User: How does this starting nanobody sit on its target, a DUF1579 domain-containing protein from Alphaproteobacteria?

Target: MFEGEATCWNILGGVGSVEELRIPSRNFSGMGLRLLDMTTFVWSDFWVNAKSGVLTTPGQTGSFENGVGIFGADDMDGDKPIKVRGIWDQITPTSCRWSQAVSRDGGRTWDENWIMQWTRVS

Starting binder: QVQLVESGGGLVQAGGSLRLSCAASGYNLDDYAFGWFRQAPGKEREGVAAMIYSNGGTLYADSVKGRFTISRDKGKNTVYLQMDSLKPEDTATYYCAAINIGDQLPRGPHWGQGTQVTVSS

Expert: Every structure and outcome here is predicted, and none is measured. Numbering is sequential along each chain, not an antibody scheme. The binder's Phe37, Ala50, Ala97, Ile99 and Pro109 surround target Phe41, while Ala33 and Leu59 meet target Met38. In CDR3, Pro106 rests against target Arg34, Trp43 and Phe64. This is the first template, the design that mutations are made on and compared with.

User: Where does L59V+A97T+Q104Y+P106E land relative to the template?

Expert: Below it, by prediction. Binder Tyr104 reaches target Arg34, but Glu106 gives up proline's packing and its backbone hydrogen bond to target Phe64. Val59 and Thr97 keep their partners. The new contacts may not repay the loss, and the template stays.

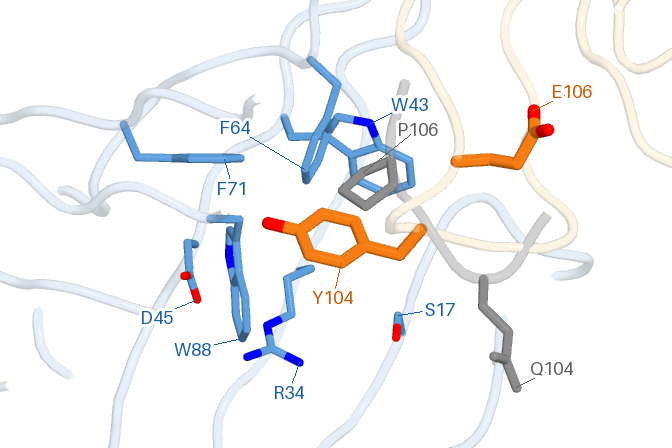
Q104Y and P106E near target Arg34, Trp43 and Phe64, with old side chains gray, new ones orange and target residues blue. In every panel, a dashed line is a polar contact in that particular model; the description keeps to bonds found in a majority of the models.

User: Could G57R+G102V boost binding?

Expert: Yes, a gain is predicted, and this becomes the template. Binder Arg57 in CDR2 only grazes target Leu12, and Val102, like the glycine, hardly meets target Asn10. Binder Gly108 gains a backbone hydrogen bond to target Glu65, but the contacts explain little.

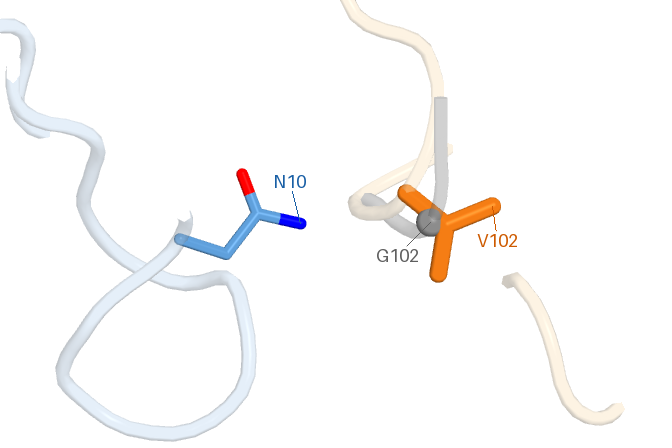
G102V beside target Asn10.

User: Is I99V+P106S+G108E+P109R neutral for binding?

Expert: No, it is predicted to help, and all four mutations carry forward. Binder Val99 keeps target Leu36, Phe41 and Trp43, while Ser106 sheds proline's contacts. Glu108 hydrogen-bonds to the backbone of target Asn66 and Gly67. Arg109 retains proline's packing on target Phe41, adding a salt bridge to Glu65 and hydrogen bonds to Ser63 and the Phe41 and Phe64 backbones. This polar network plausibly outweighs the lost packing.

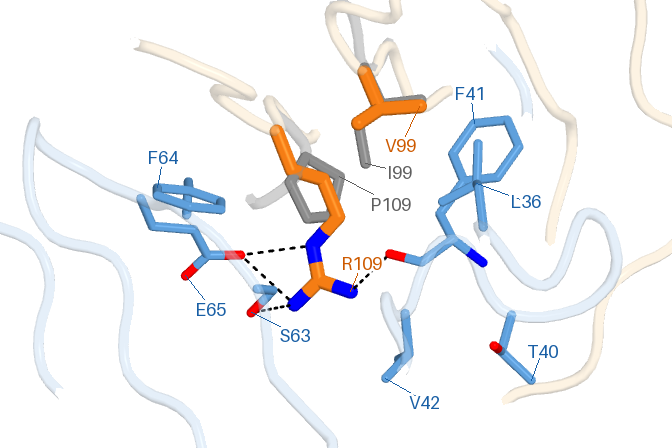
P109R and I99V near target Leu36, Phe41, Ser63 and Glu65, with the old binder laid onto the new pose.

User: Briefly: I52A+A97D+R107D and binding?

Expert: A large predicted loss, with no reliable pose. In the template, binder Arg107 hydrogen-bonds to target Asn10 and Ser17 and lies against Trp43 and Phe64, despite the like charge of Arg34 nearby. Aspartate probably lacks that reach. Asp97 would also put a charge against target Phe41, whereas Ile52 has little contact to lose.

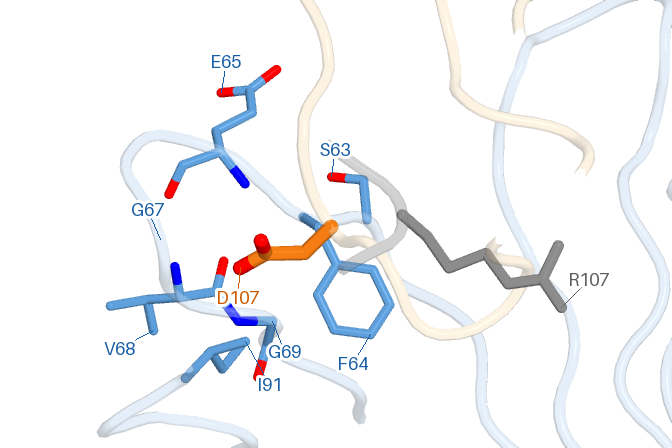
R107D near target Phe64, Glu65 and Gly67, with the variant laid onto the template's pose.

User: Is A33G+I101L+L105G expected to increase affinity?

Expert: No, a large decrease is expected. Binder Gly33 in CDR1 loses alanine's packing on target Met38 and Phe41, and Gly105 loses leucine's on Thr94 and Arg120. Leu101 still meets target Gly14 and adds a backbone bond to Asn10. The glycines probably leave gaps and loosen their loops.

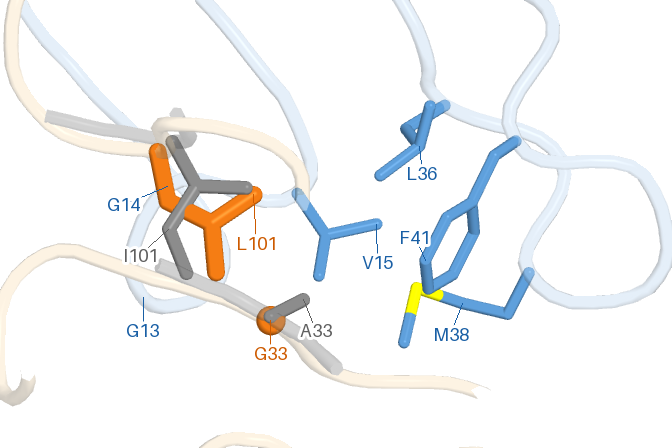
I101L and A33G near target Gly14, Met38 and Phe41.

User: How does A97F+R107V compare with the template?

Expert: It is predicted to fall far below, with no dependable pose. Binder Ala97 already touches target Phe41, so a ring may not fit, and Val107 cannot make arginine's side-chain hydrogen bonds. Either could be responsible.

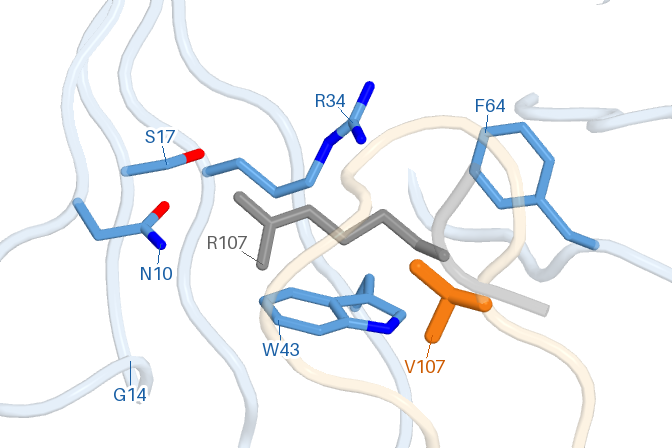
R107V near target Asn10, Ser17, Trp43 and Phe64.

User: Might G35A+N100P+I101R+R109Y strengthen binding?

Expert: No, predicted binding drops sharply, and the pose is uncertain. Binder Tyr109 cannot keep the salt bridge to target Glu65, and Arg101 brings charge where isoleucine packs on target Gly14. Gly35 and Asn100 have little contact, but replacing them could distort the binder's backbone.

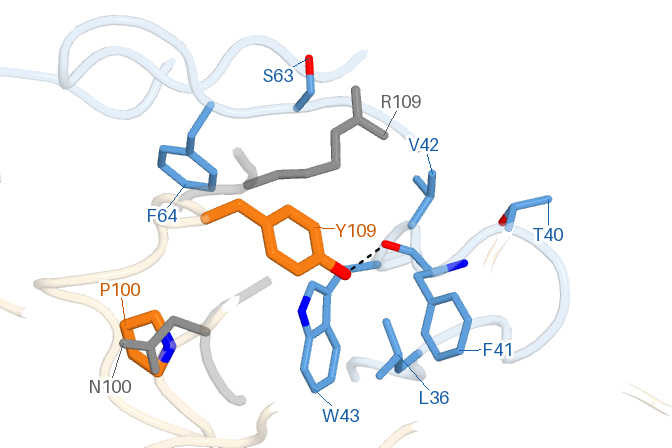
R109Y and N100P near target Phe41, Trp43, Ser63 and Phe64.

User: Is V102A+Q104F+L105F a neutral change?

Expert: No, it is predicted to be beneficial and becomes the template. Binder Phe104 extends glutamine's contact with target Cys8 to Glu19, Trp88 and Trp118. Phe105 spreads from target Thr94 and Arg120 onto Pro93, Ser95 and Cys96. The rings probably bury more of this partly aromatic surface. Binder Ala102 keeps the backbone bond to target Asn10, Ile101 gains one too, and Asp103 now forms a salt bridge with target Arg120.

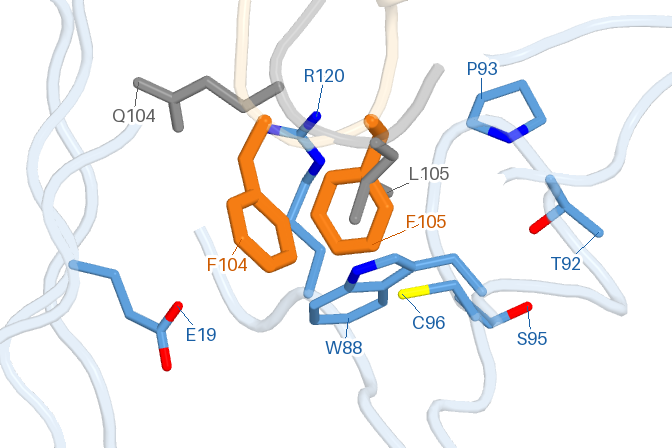
L105F and Q104F near target Glu19, Trp88, Pro93, Cys96 and Arg120.

User: In short, what does A50V+D103W do to binding?

Expert: It severely impairs predicted binding. Binder Val50 adds target Met38 to its Phe41 contact, but Trp103 forfeits the salt bridge and only brushes target Arg120. The neighboring phenylalanines lose target Trp118 and Pro93, suggesting that the loop sits less well.

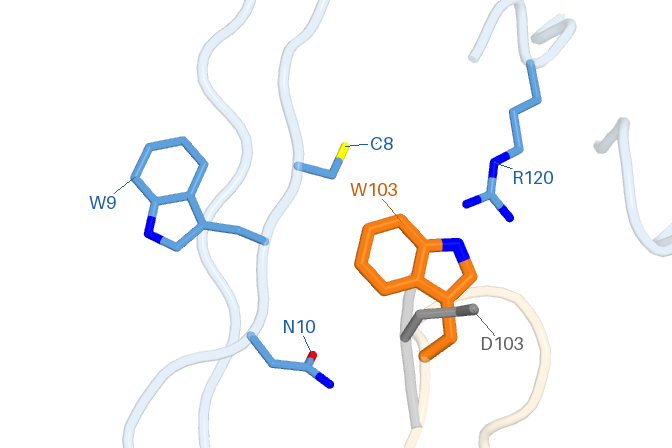
D103W near target Cys8, Asn10 and Arg120.

User: Should F34Y+I52L+A102S+F104K raise affinity?

Expert: No real change is expected, so the template stays. Binder Lys104 still packs on target Trp88 and Trp118 and adds a salt bridge with Glu19, so its long chain and charge may substitute for the ring. Leu52 packs more closely on target Val15 and Met38, Ser102 keeps the backbone bond, and Tyr34 remains peripheral.

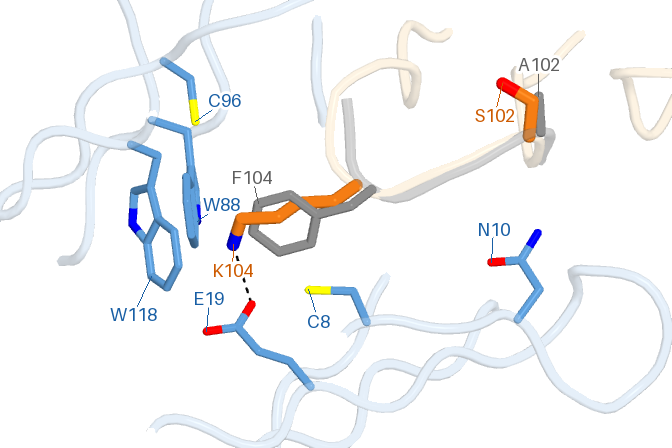
F104K and A102S near target Asn10, Glu19, Trp88 and Trp118.

User: Where does V99T+I101L+A102V+F104L stand against the template?

Expert: Far below it, by prediction. Binder Thr99, more polar than valine, loses target Leu36 and Trp43. Leu101 loses Trp43 and the Asn10 bond, though Val102 keeps its own. Leu104 stays around target Cys8, away from Trp88 and Trp118. Reduced packing on the tryptophans is a likely cause.

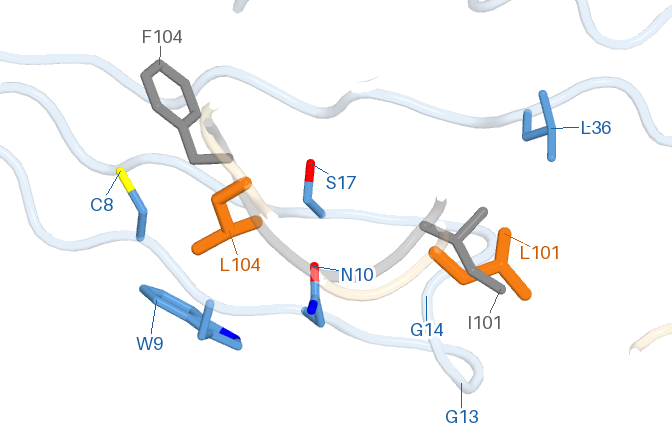
F104L and I101L near target Cys8, Asn10 and Gly14.

User: Could A98Y+I101Y+D103K improve binding?

Expert: No, a steep reduction is predicted. Binder Tyr101 keeps isoleucine's contacts, and Tyr98, like alanine, scarcely meets the target. Lys103 loses the salt bridge and may be repelled by target Arg120. Binder Phe104 also leaves target Trp118, and Phe105 leaves Arg120.

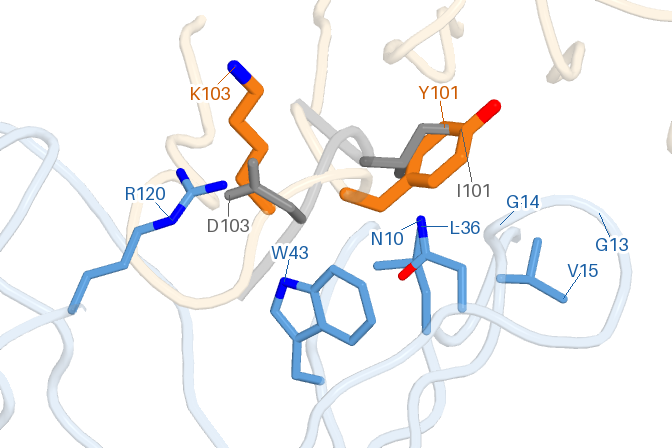
I101Y and D103K near target Asn10, Gly14, Trp43 and Arg120.

User: Does R107M+E108A leave binding unchanged?

Expert: No, it is predicted to be very detrimental. Binder Met107 keeps the packing on target Trp43 and Phe64 and removes the like charge near Arg34, but loses the bonds to Asn10 and Ser17. Ala108 loses those to the backbone of target Asn66 and Gly67. Packing apparently cannot replace these polar links.

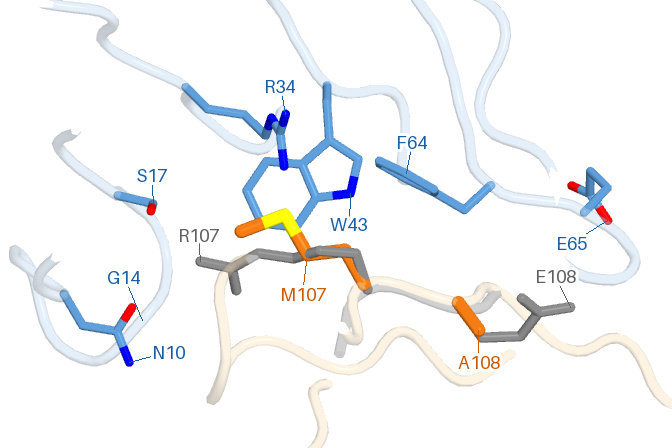
R107M and E108A near target Asn10, Ser17, Trp43 and Glu65.

User: Briefly, the effect of A33D+A50R+R107H on binding?

Expert: A large predicted impairment. Binder His107 hydrogen-bonds to target Arg34 instead of Asn10 and Ser17, and Phe104 shifts off target Trp118. Asp33 loses target Met38, while Arg50 bonds to its backbone. Both place charges against target Phe41, which may be costly on a nonpolar patch.

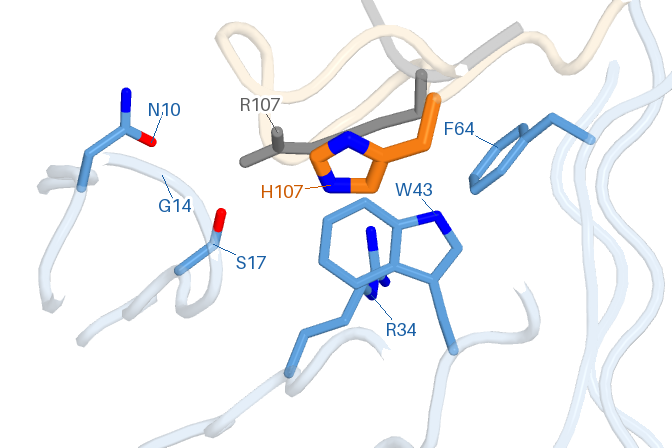
R107H near target Asn10, Ser17, Arg34 and Trp43.

User: Would you expect higher affinity from A33W+I101F+F105I+E108D?

Expert: No, much lower affinity is expected. Binder Trp33 adds target Val15 and Leu36, but Phe101 loses Trp43, and Ile105 trades the Pro93 and Arg120 surface for Trp88 and Ile91. Asp108 keeps the charge yet loses glutamate's hydrogen bonds, suggesting that length matters there.

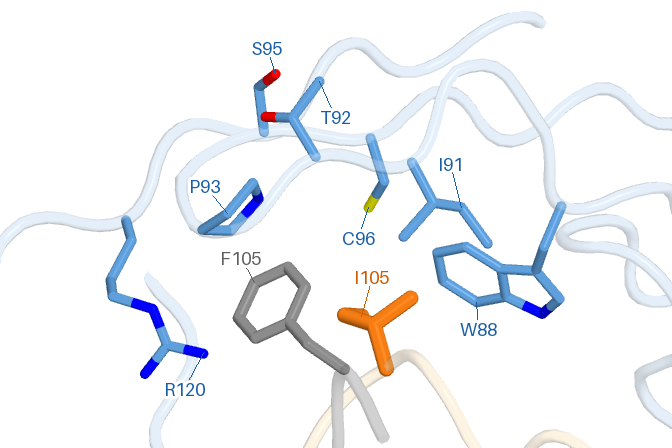
F105I near target Trp88, Ile91, Pro93, Cys96 and Arg120.

User: Does I101L+D103A land above or below the template?

Expert: Below it, in the prediction. Binder Leu101 keeps target Gly14 but loses Asn10 and Trp43, and Ala103 cannot pair with target Arg120. Binder Phe104 also leaves both target tryptophans, so these positions may help hold the ring in place.

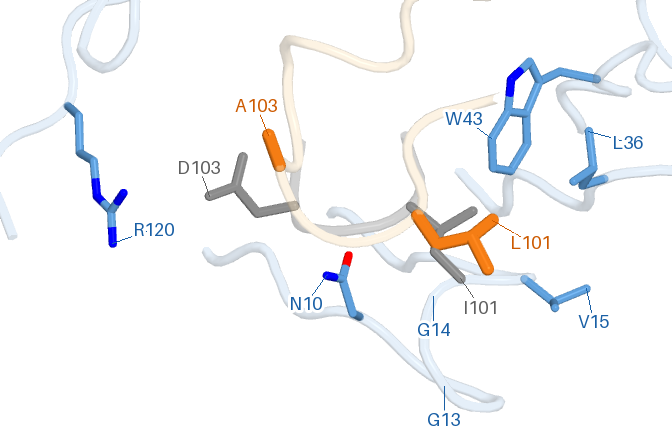
I101L and D103A near target Asn10, Gly14, Trp43 and Arg120.

User: Could G35W+L59I+F104K boost binding?

Expert: No, it is predicted to weaken binding greatly, and no trustworthy pose emerges. Lys104 appears in the earlier level design, so suspicion falls elsewhere. Ile59 is a modest change beside target Met38, whereas Trp35 puts a large ring near target Phe41 and may crowd the interface or the binder's fold.

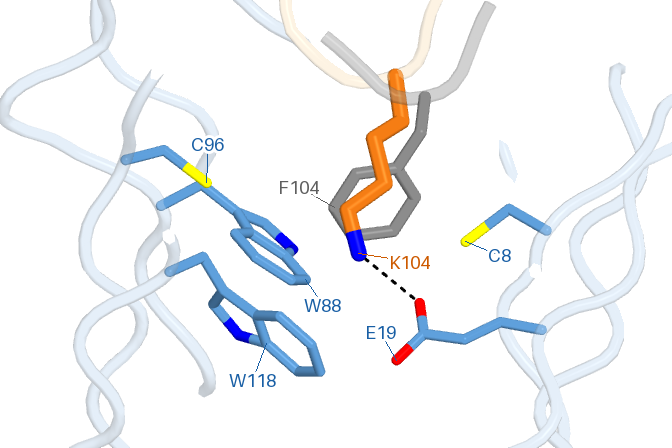
F104K near target Glu19, Trp88 and Trp118.

User: Is F105L+E108G+R109P neutral as far as binding goes?

Expert: No, it is predicted to do substantial harm. All three restore starting residues. Binder Gly108 and Pro109 give up the polar network around target Glu65, leaving a backbone bond to Phe64 and packing on Phe41. Leu105 loses target Pro93 and Arg120, and Phe104 moves off Cys8 and Trp118, suggesting that the loop's contacts depend on one another.

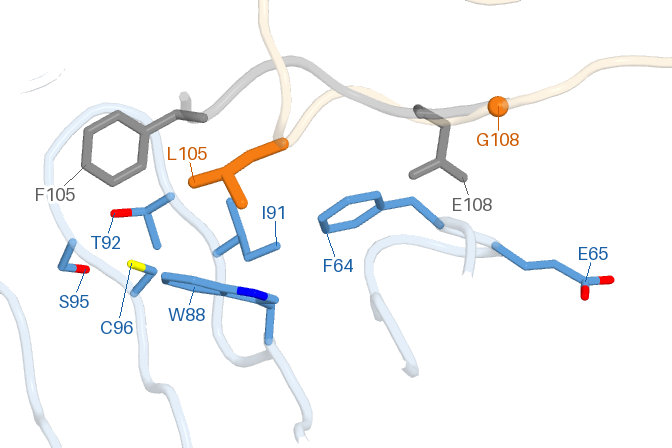
F105L and E108G near target Phe64, Glu65, Trp88 and Cys96.

User: Which design is best overall, and what does this target want?

Expert: The best is the template formed by V102A+Q104F+L105F. It carries G57R+I99V+G102A+Q104F+L105F+P106S+G108E+P109R and is predicted to bind far better than the start, with a confidently modelled interface.

Final binder: QVQLVESGGGLVQAGGSLRLSCAASGYNLDDYAFGWFRQAPGKEREGVAAMIYSNGRTLYADSVKGRFTISRDKGKNTVYLQMDSLKPEDTATYYCAAVNIADFFSRERHWGQGTQVTVSS

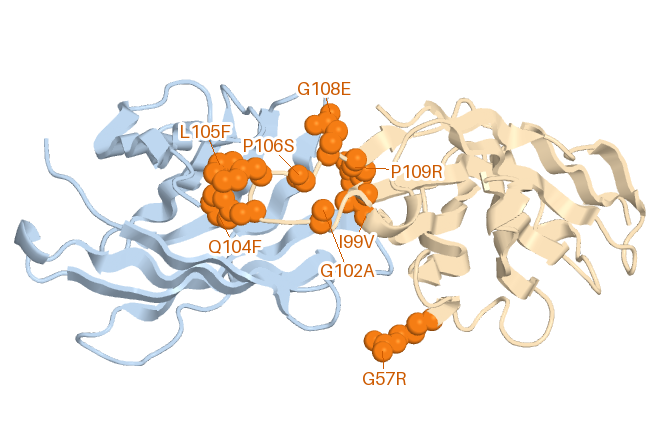
The final complex, with the target pale blue, the binder pale orange and side chains that differ from the start as orange spheres.

Because the mutations come in groups, preferences at single positions are inferences. Around target Met38, Phe41 and Trp43, the predictions favor nonpolar binder residues: small Ala33, Ala50 and Ala97, alongside Phe37, Val99 and Ile101.

They also favor a CDR3 that combines packing with polar anchors. Binder positions 101 and 102 offer backbone bonds to target Asn10, and acidic Asp103 pairs with Arg120. Position 104 suits a side chain that reaches target Trp88 and Trp118, such as phenylalanine or possibly lysine, and Phe105 covers Pro93 through Cys96. Long, charged Arg107, Glu108 and Arg109 engage target Asn10 and Ser17, the Asn66 and Gly67 backbone, and Glu65, respectively.

The predictions argue against adding charge or bulk around target Phe41, removing the acid at binder 103, shrinking 105, or replacing the long polar side chains at 107 through 109.